Side-chain replacements in a minibinder against an archaeal VapC family toxin

The starting design was a helical minibinder of 74 residues, set against a type II toxin-antitoxin system VapC family toxin from a Euryarchaeota archaeon. Its first helix, the loop after it and its third helix faced a largely helical surface of the target. All structures here were computed rather than measured, and every statement about binding came from a prediction of how good the interface was.

Target sequence: MPADPATRGLGGEPLEICIGEESQGKPRSRTRGRGLIEVLDTRFFIEHFFSSDPPVREATRNRIQELRRRKEGVVPLIVIAEFTDQACRFAGRREAEAKAEAIVESGLQIRPLDPTMAVAAGCLRCTNRHVPLADCIIATVADSLGGRVVSDDSHFKQLRGIRVSWL

Starting binder sequence: NPDDDDFVDALLDPDQSLEEIAAAIRRIERELARLAALAPQGLTPEQRARRARLGRLLGHAQRQYREKREAEQQ

Modelled complex:
């Protein structure tokens, strides 16, 4: 059953009815390309560099390698800024800059915010006032690419139509 | 040594070995040399920004190498 594109913006997926879709909570497979684009949130890099749990660091390392090989990993440019700020608090400015620049050189696709996505993110924030603007931007990037957000941040679960998963 | 696949992993991997850091250093030096060979014809703004970033990453990688080597000698 066709869905109205205007109602499917960032929060429009609940109105979209796809052949074979079941109950809520199961993402519909509307993406038709190879594999699924994964948009890495700041939390991913914080855990990658600073988690004290070796299985977590192994999981993030393996995910970066696979996403880079498949060219399916995306880092929104705002994640670089947010990561640098948080890493600076953990380890100081020099270490934060080094790690942030390593992410830029990682082979993952660094995605700046274009005007269309900027407006969409603002609209998303307008209807979800408890969700930080940065998370709305990250979600908008993922939605525009037909991908999912990789994050353990519960804010993304509050955004209807946004696919999110963790390690 | 064919260390191309190690470049990004060594820069991002918090558990990297001395050998992995050394491979990253060699890869960064290769990329800087490639940019230096292009510089007489003029680098684009993007190429100049990358040269600056790679220079900073080289310094950090060299520091990581020295610190890890010294730690392993204890």
């Amino acid at each position: 059953m066709p869905a109205d594109p205007a109602t499917r913006g960032l929060g429009g997926e609940p109105l979209e009815i796809c052949i074979g879709e079941e109950s809520q909570g199961k993402p519909r497979s509307r993406t038709r390309g190879r594999g699924l684009i994964e948009v890495l949130d700041t939390r991913f890099f914080i855990e990658h560099f600073f988690s004290s749990d070796p299985p977590v660091r192994e999981a993030t390392r393996n995910r970066i390698q696979e996403l880079r090989r498949r060219k399916e990993g995306v880092v929104p440019l705002i994640v670089i800024a947010e990561f640098t700020d948080q890493a600076c608090r953990f380890a100081g400015r020099r270490e934060a800059e080094a790690k942030a620049e390593a992410i830029v050189e990682s082979g993952l696709q660094i995605r700046p915010l274009d005007p269309t996505m900027a407006v969409a993110a603002g609209c998303l924030r307008c209807t979800n006032r408890h969700v930080p603007l940065a998370d709305c931007i990250i979600a908008t990037v993922a939605d525009s690419l037909g991908g999912r957000v990789v994050s353990d941040d519960s804010h993304f679960k509050q955004l209807r139509g946004i696919r999110v998963s963790w390690l | 040594n064919p260390d191309d696949d190690d470049f990004v992993d060594a820069l991002l991997d918090p558990d990297q070995s001395l050998e992995e850091i050394a491979a990253a250093i060699r890869r960064i030096e290769r990329e800087l040399a490639r940019l230096a060979a292009l510089a007489p014809q003029g680098l684009t703004p993007e190429q100049r920004a990358r040269r600056a970033r790679l220079g900073r990453l080289l310094g950090h990688a060299q520091r990581q190498y020295r610190e890890k080597r010294e730690a392993e000698q204890q």

On the binder's first helix, L12 lay against target I64, A102, I103 and S106 and made a backbone hydrogen bond to target H48. Binder V8 touched target S106, and binder P14 rested on target H48. Around this group, binder D9, D13 and D15 formed salt bridges with target R68, R61 and R57, respectively. The charges ran the other way along the third helix, where binder R50 and R53 paired with target E105, and binder R56 with target E101. Binder L54, L57 and H60 added packing along that side. Each variant below was made from, and compared with, the best design so far, and all replacements refer to the binder.

The first variant, R53A, was far less likely to bind, by the model. In the binder's third helix, the arginine had lain across target E101, V104 and E105 and formed a salt bridge with E105. Alanine has neither the reach nor the charge to do this. The variant could not be placed on the target with confidence, so its contacts were unknown, but the result suggested that the starting interface leaned heavily on this arginine.

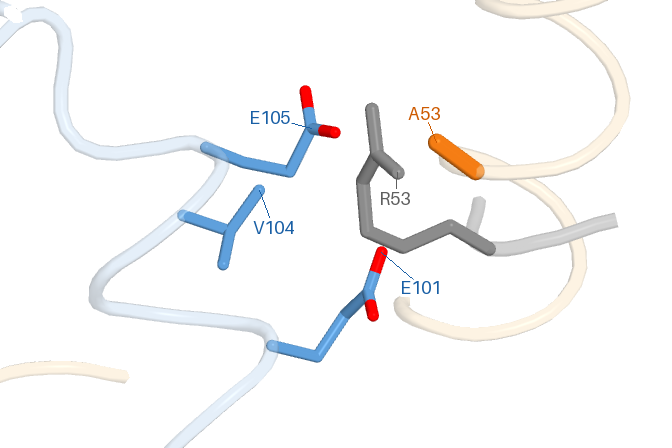
R53A near target E101, V104 and E105, with the old side chain in gray, the new one in orange and the target's residues in blue. These views use one predicted model apiece and draw its polar contacts as dashes; the text counts only contacts that most of the models share.

With R56Q/L57V, the predicted chance of binding also fell steeply. Binder R56 had packed against target E101 and paired with its charge, while binder L57 had covered target E101, A102 and E105. Glutamine removes the positive charge, and valine is shorter than leucine and less comfortable in a helix. No reliable binding position emerged. Either replacement could have been responsible, and making them together left their effects inseparable.

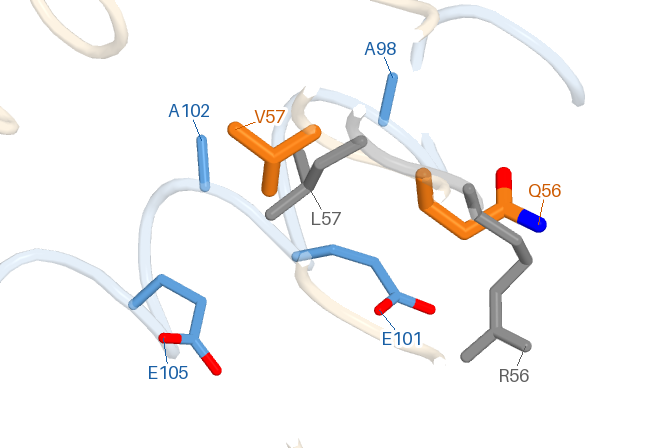
R56Q/L57V with target A98, E101, A102 and E105.

R53E made the design much less likely to bind in the model. It put a negative charge where the binder's arginine had met target E101 and E105, and again the placement was uncertain. Repulsion between carboxylates was a plausible contributor. Since neutral alanine had also fared badly here, though, losing the arginine could have been enough by itself.

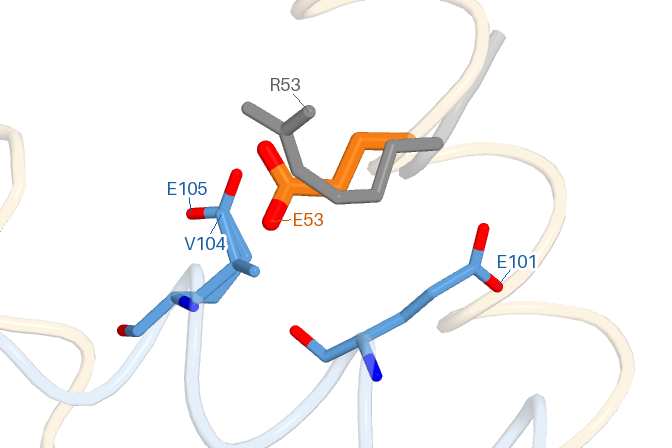
R53E laid onto the earlier design's pose, beside target E101, V104 and E105.

D5Y left the modelled likelihood of binding about where it was. The aspartate, early in the binder's first helix, had only grazed target R68, and the tyrosine found no consistent partner. A large aromatic ring offers plenty of surface, but here that surface went unused. The starting design remained the best design so far.

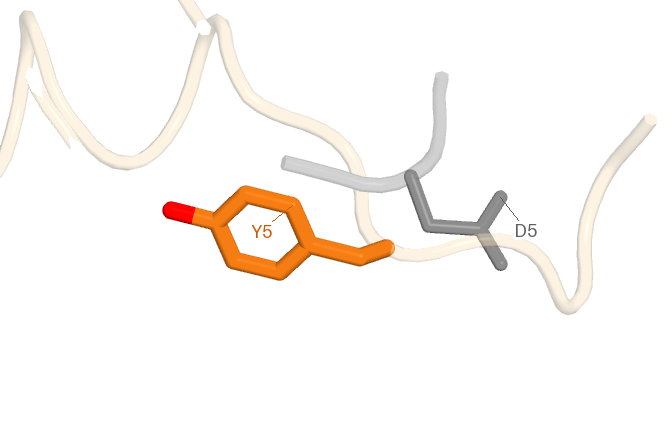
D5Y, with no target residue near enough to be drawn.

The model judged L12F/L54V less likely to bind. Of the leucine's partners at binder position 12, phenylalanine kept only target A102, giving up I64, I103, S106 and the backbone hydrogen bond to H48. Binder V54 still touched target E105, as L54 had. Elsewhere, binder D6 and F7 picked up contacts with target R68 and E105, respectively, while binder D13 stopped packing against target R61. The pattern suggested that a rigid ring fitted the leucine's site poorly, although a cost from L54V could not be excluded.

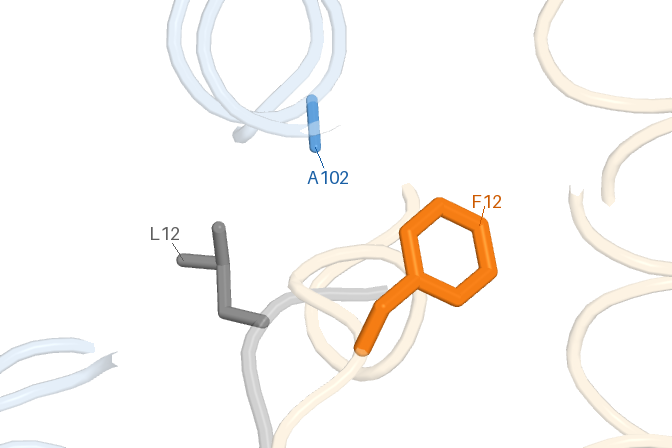
L12F beside target A102, with the old binder laid onto the new pose.

For R50E, binding was predicted to be far less likely. This arginine in the binder's third helix had rested on target E105 and formed a salt bridge with it. The replacement turned an attractive pair into a potentially repulsive one, and the model found no convincing arrangement of the two proteins. As with R53E, an acid seemed ill suited to facing this acidic stretch of the target.

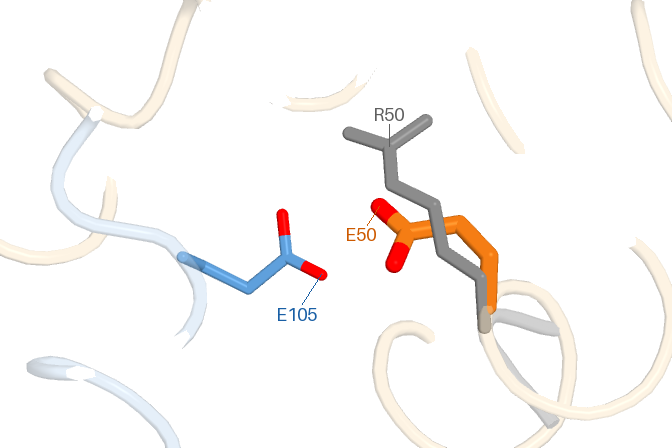
R50E laid onto the earlier design's pose, next to target E105.

A23V was more likely to bind, by the model, and became the best design so far. Position 23 lay in the binder's second helix, and neither alanine nor valine kept up any contact with the target. The only contact change was that binder V8 no longer packed against target S106, which did not explain the gain. An effect on the binder's own packing was possible but unproven.

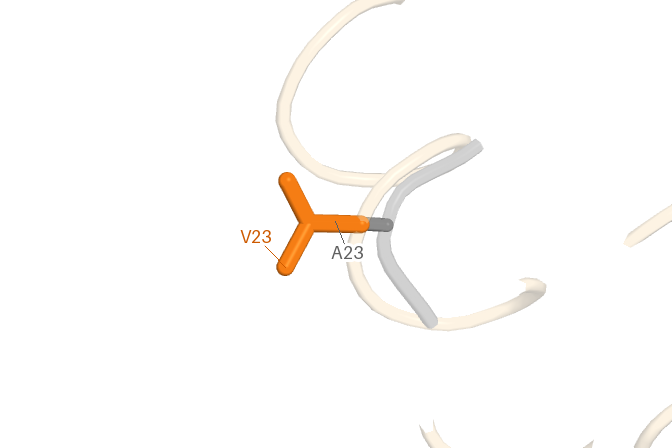
A23V, with no target residue within drawing range.

Adding H60I/A71K raised the predicted likelihood of binding again, and both replacements were carried forward. In the binder's third helix, H60 had touched target A98, whereas I60 lay against target E101, A102 and E105. A nonpolar side chain can cover an alanine along with the carbon portions of neighboring glutamates. Farther along, binder A71 had lacked a regular partner, but K71 reached target E95 for a salt bridge and donated a hydrogen bond to the backbone of target A91.

The binder also shifted on the target. Its D5 gained a salt bridge with target R68, its V8 returned to target S106, and its P14 picked up target F49. Meanwhile, binder R50 let go of target E105, and binder R53 stopped packing against target E101. With so much moving at once, the improvement belonged to the pair of replacements and could not be assigned to either one.

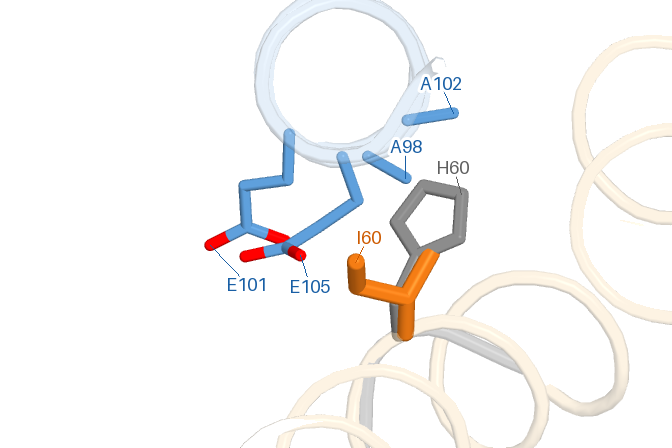
H60I with target A98, E101, A102 and E105, the old binder laid onto the new pose.

D13E came out less likely to bind in the prediction. In the binder's loop, the glutamate kept the aspartate's salt bridge to target R61 and even added packing against it, but neighboring binder L12 lost its contact with target I103. Perhaps accommodating the extra methylene disturbed the way the leucine sat. Keeping the charge had not been enough, and the aspartate stayed.

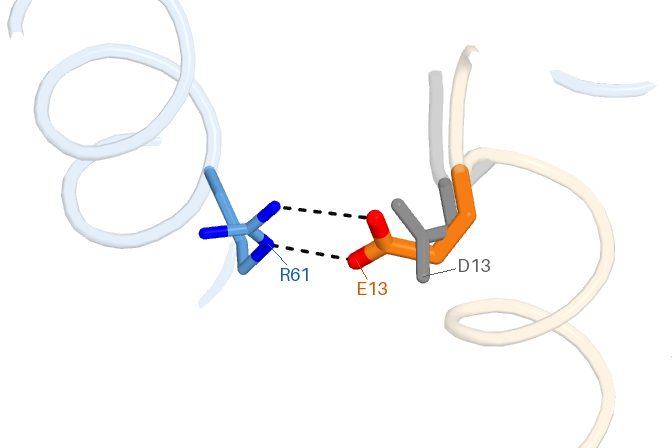
D13E next to target R61.

A large drop in the modelled chance of binding followed P14T. The proline in the binder's loop had nestled against target H48, F49 and R57. Threonine retained packing only with F49, although it made a hydrogen bond to R57. The losses spread beyond the loop: binder L12 left target I103, binder E67 stopped packing against target E95, and binder K71 lost its hydrogen bond to target A91. Proline supplies a compact nonpolar ring and restricts the backbone, and both properties may have helped to seat the binder.

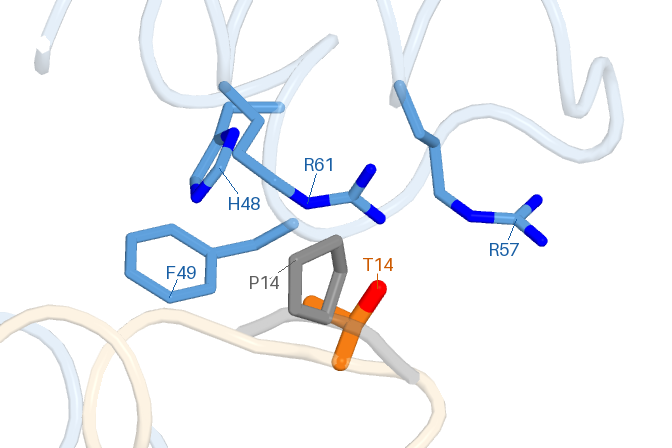
P14T among target H48, F49, R57 and R61.

Q64M was more likely to bind, according to the model, and joined A23V/H60I/A71K in the best design so far. The glutamine in the binder's third helix had only brushed target A98 and A102, while methionine packed against target A98 and K99. Its flexible, nonpolar chain probably suited the alanine and the carbon stem of the lysine better than a polar amide had. Because this was a single replacement, the gain could be traced to it.

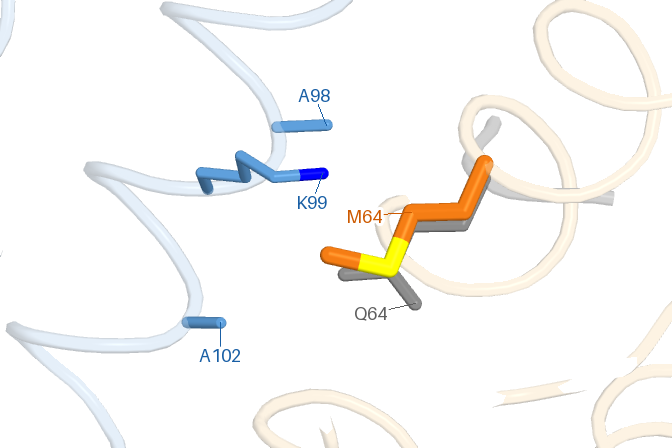
Q64M with target A98, K99 and A102.

D5N made no real difference to the predicted chance of binding and was not kept. By now binder D5 both packed against target R68 and formed a salt bridge with it, and asparagine preserved only the packing. A distant salt bridge between binder E70 and target R94 also disappeared. Neither pairing appeared essential, perhaps because charged groups at an interface's edge can be satisfied by water.

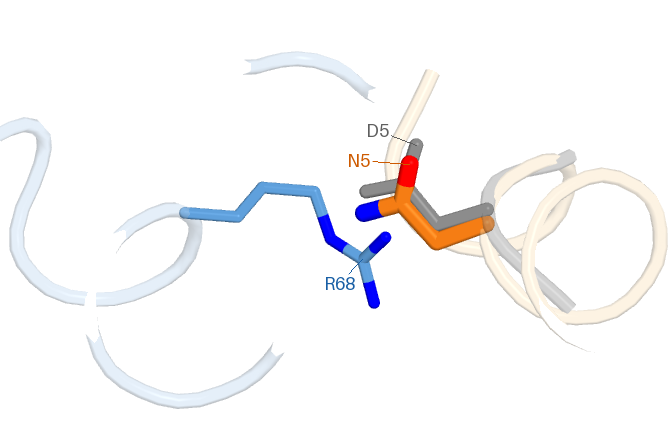
D5N beside target R68.

With E67I, the design was about as likely to bind as before, by the model. The glutamate in the binder's third helix had a mixed environment, forming a salt bridge with target R94 while lying against the like-charged target E95. Isoleucine packed against both and removed the attraction and the repulsion together. Those effects may have cancelled, and the glutamate was retained.

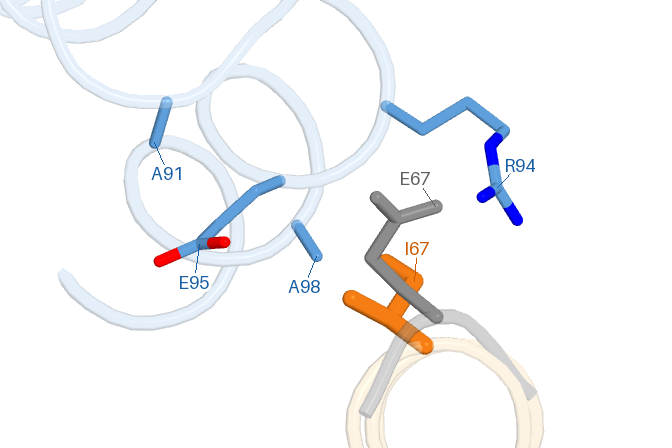
E67I with target A91, R94, E95 and A98.

R53A, tried again on the current design, lowered the predicted likelihood of binding. Here the binder's arginine had formed a salt bridge with target E105 and a hydrogen bond to that residue's backbone. Alanine had no lasting contact with the target, and new packing between binder I60 and target E105 did not make up for it. The setback was smaller than in the starting design, possibly because the interface now had more support farther along the third helix.

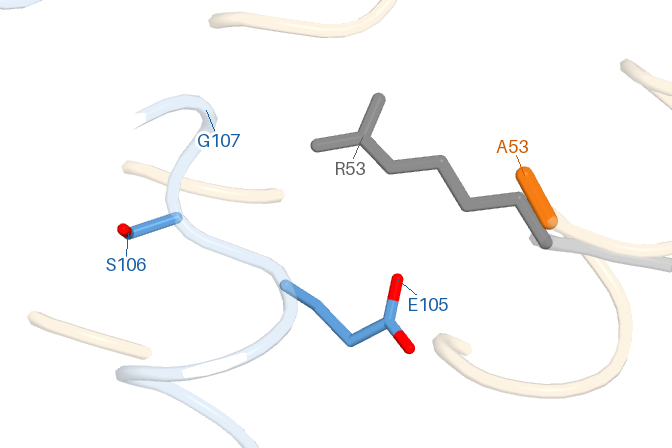
R53A near target E105, S106 and G107.

The model saw D5N/R66V as neither more nor less likely to bind. Binder N5 again stayed against target R68 without the salt bridge. At position 66 in the binder's third helix, neither arginine nor valine engaged the target consistently. Since D5N alone had been neutral, R66V appeared to matter little as well, and neither was carried forward.

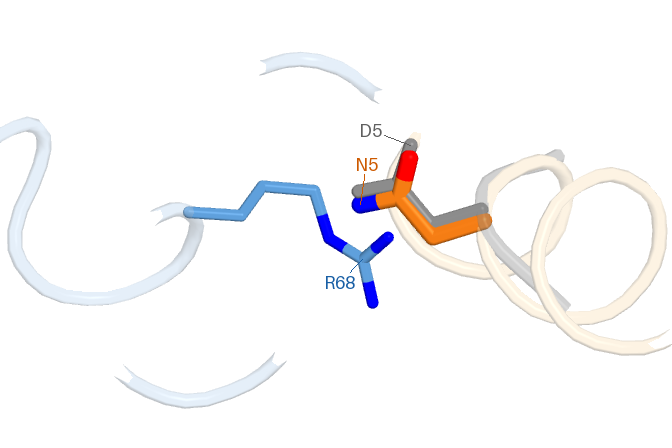
D5N with target R68.

Predicted binding was essentially unchanged by E46A. This position near the start of the binder's third helix had no stable contact with the target as either glutamate or alanine. Removing an acid away from the contact surface brought no evident benefit, so the best design so far stood.

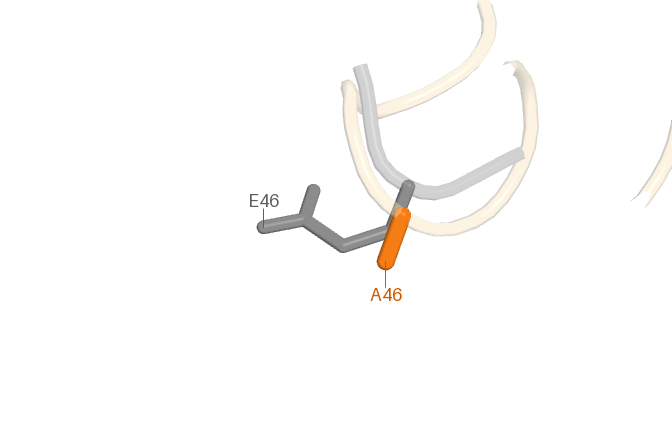
E46A, with no target residue close enough to show.

P14L/R53E was far less likely to bind, by the model. It removed the binder's proline from target H48, F49 and R57 and reversed the charge facing target E105. The resulting placement was too uncertain for new contacts to be read. R53E alone had been very damaging in the starting design, so this variant could not show whether leucine was tolerable at position 14.

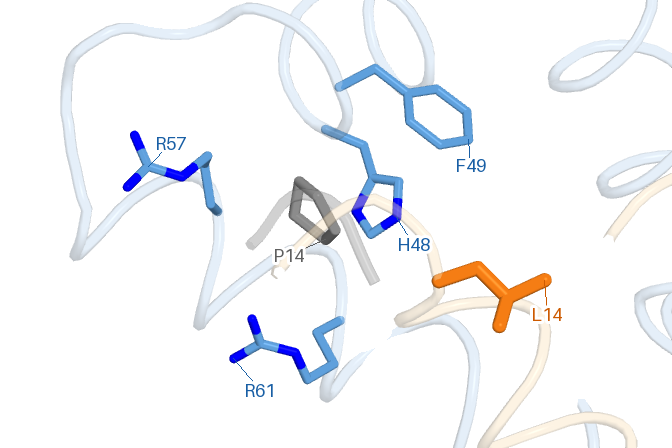
P14L laid onto the earlier design's pose, near target H48, F49, R57 and R61.

The best design overall carried A23V/H60I/Q64M/A71K. It was predicted to be far more likely to bind than the starting design, and its modelled interface was a confident one.

Final binder sequence: NPDDDDFVDALLDPDQSLEEIAVAIRRIERELARLAALAPQGLTPEQRARRARLGRLLGIAQRMYREKREKEQQ

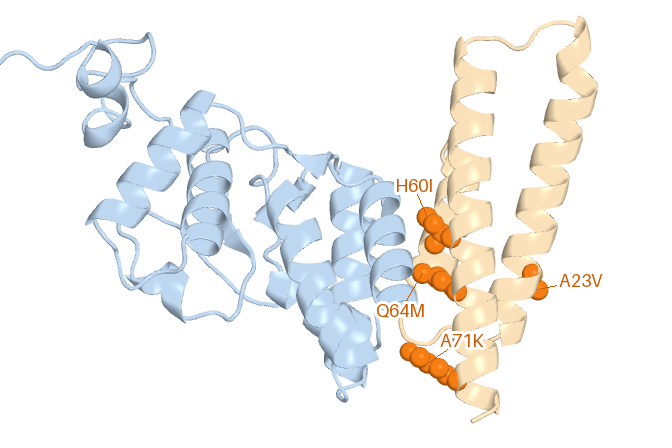
The whole final complex, with the target in pale blue, the binder in pale orange and the side chains that differ from the start as orange spheres.

Taken together, the predictions favored a binder that packed closely against the target around A98, A102 and I103 and matched the charges on either side. In the first helix and loop, that meant leucine at binder position 12, proline at 14 against target H48 and F49, and aspartate at 13 facing target R61. Binder D9 and D15 also paired with target arginines, though neither was tested by replacement.

Along the third helix, the predictions favored arginine at binder position 53 facing target E105 and a nonpolar methionine at 64 over target A98 and K99. Binder R56 with L57, and I60 with K71, were supported only as pairs, the lysine reaching target E95. Valine at binder position 23 helped for reasons the contacts did not reveal, while positions 5, 46, 66 and 67 tolerated what was tried. The changes to avoid were shortening R53, putting an acid at 53 or, at least in the starting pose, at 50, lengthening D13, trading P14 for threonine and, less certainly, forcing an aromatic ring into the site of L12.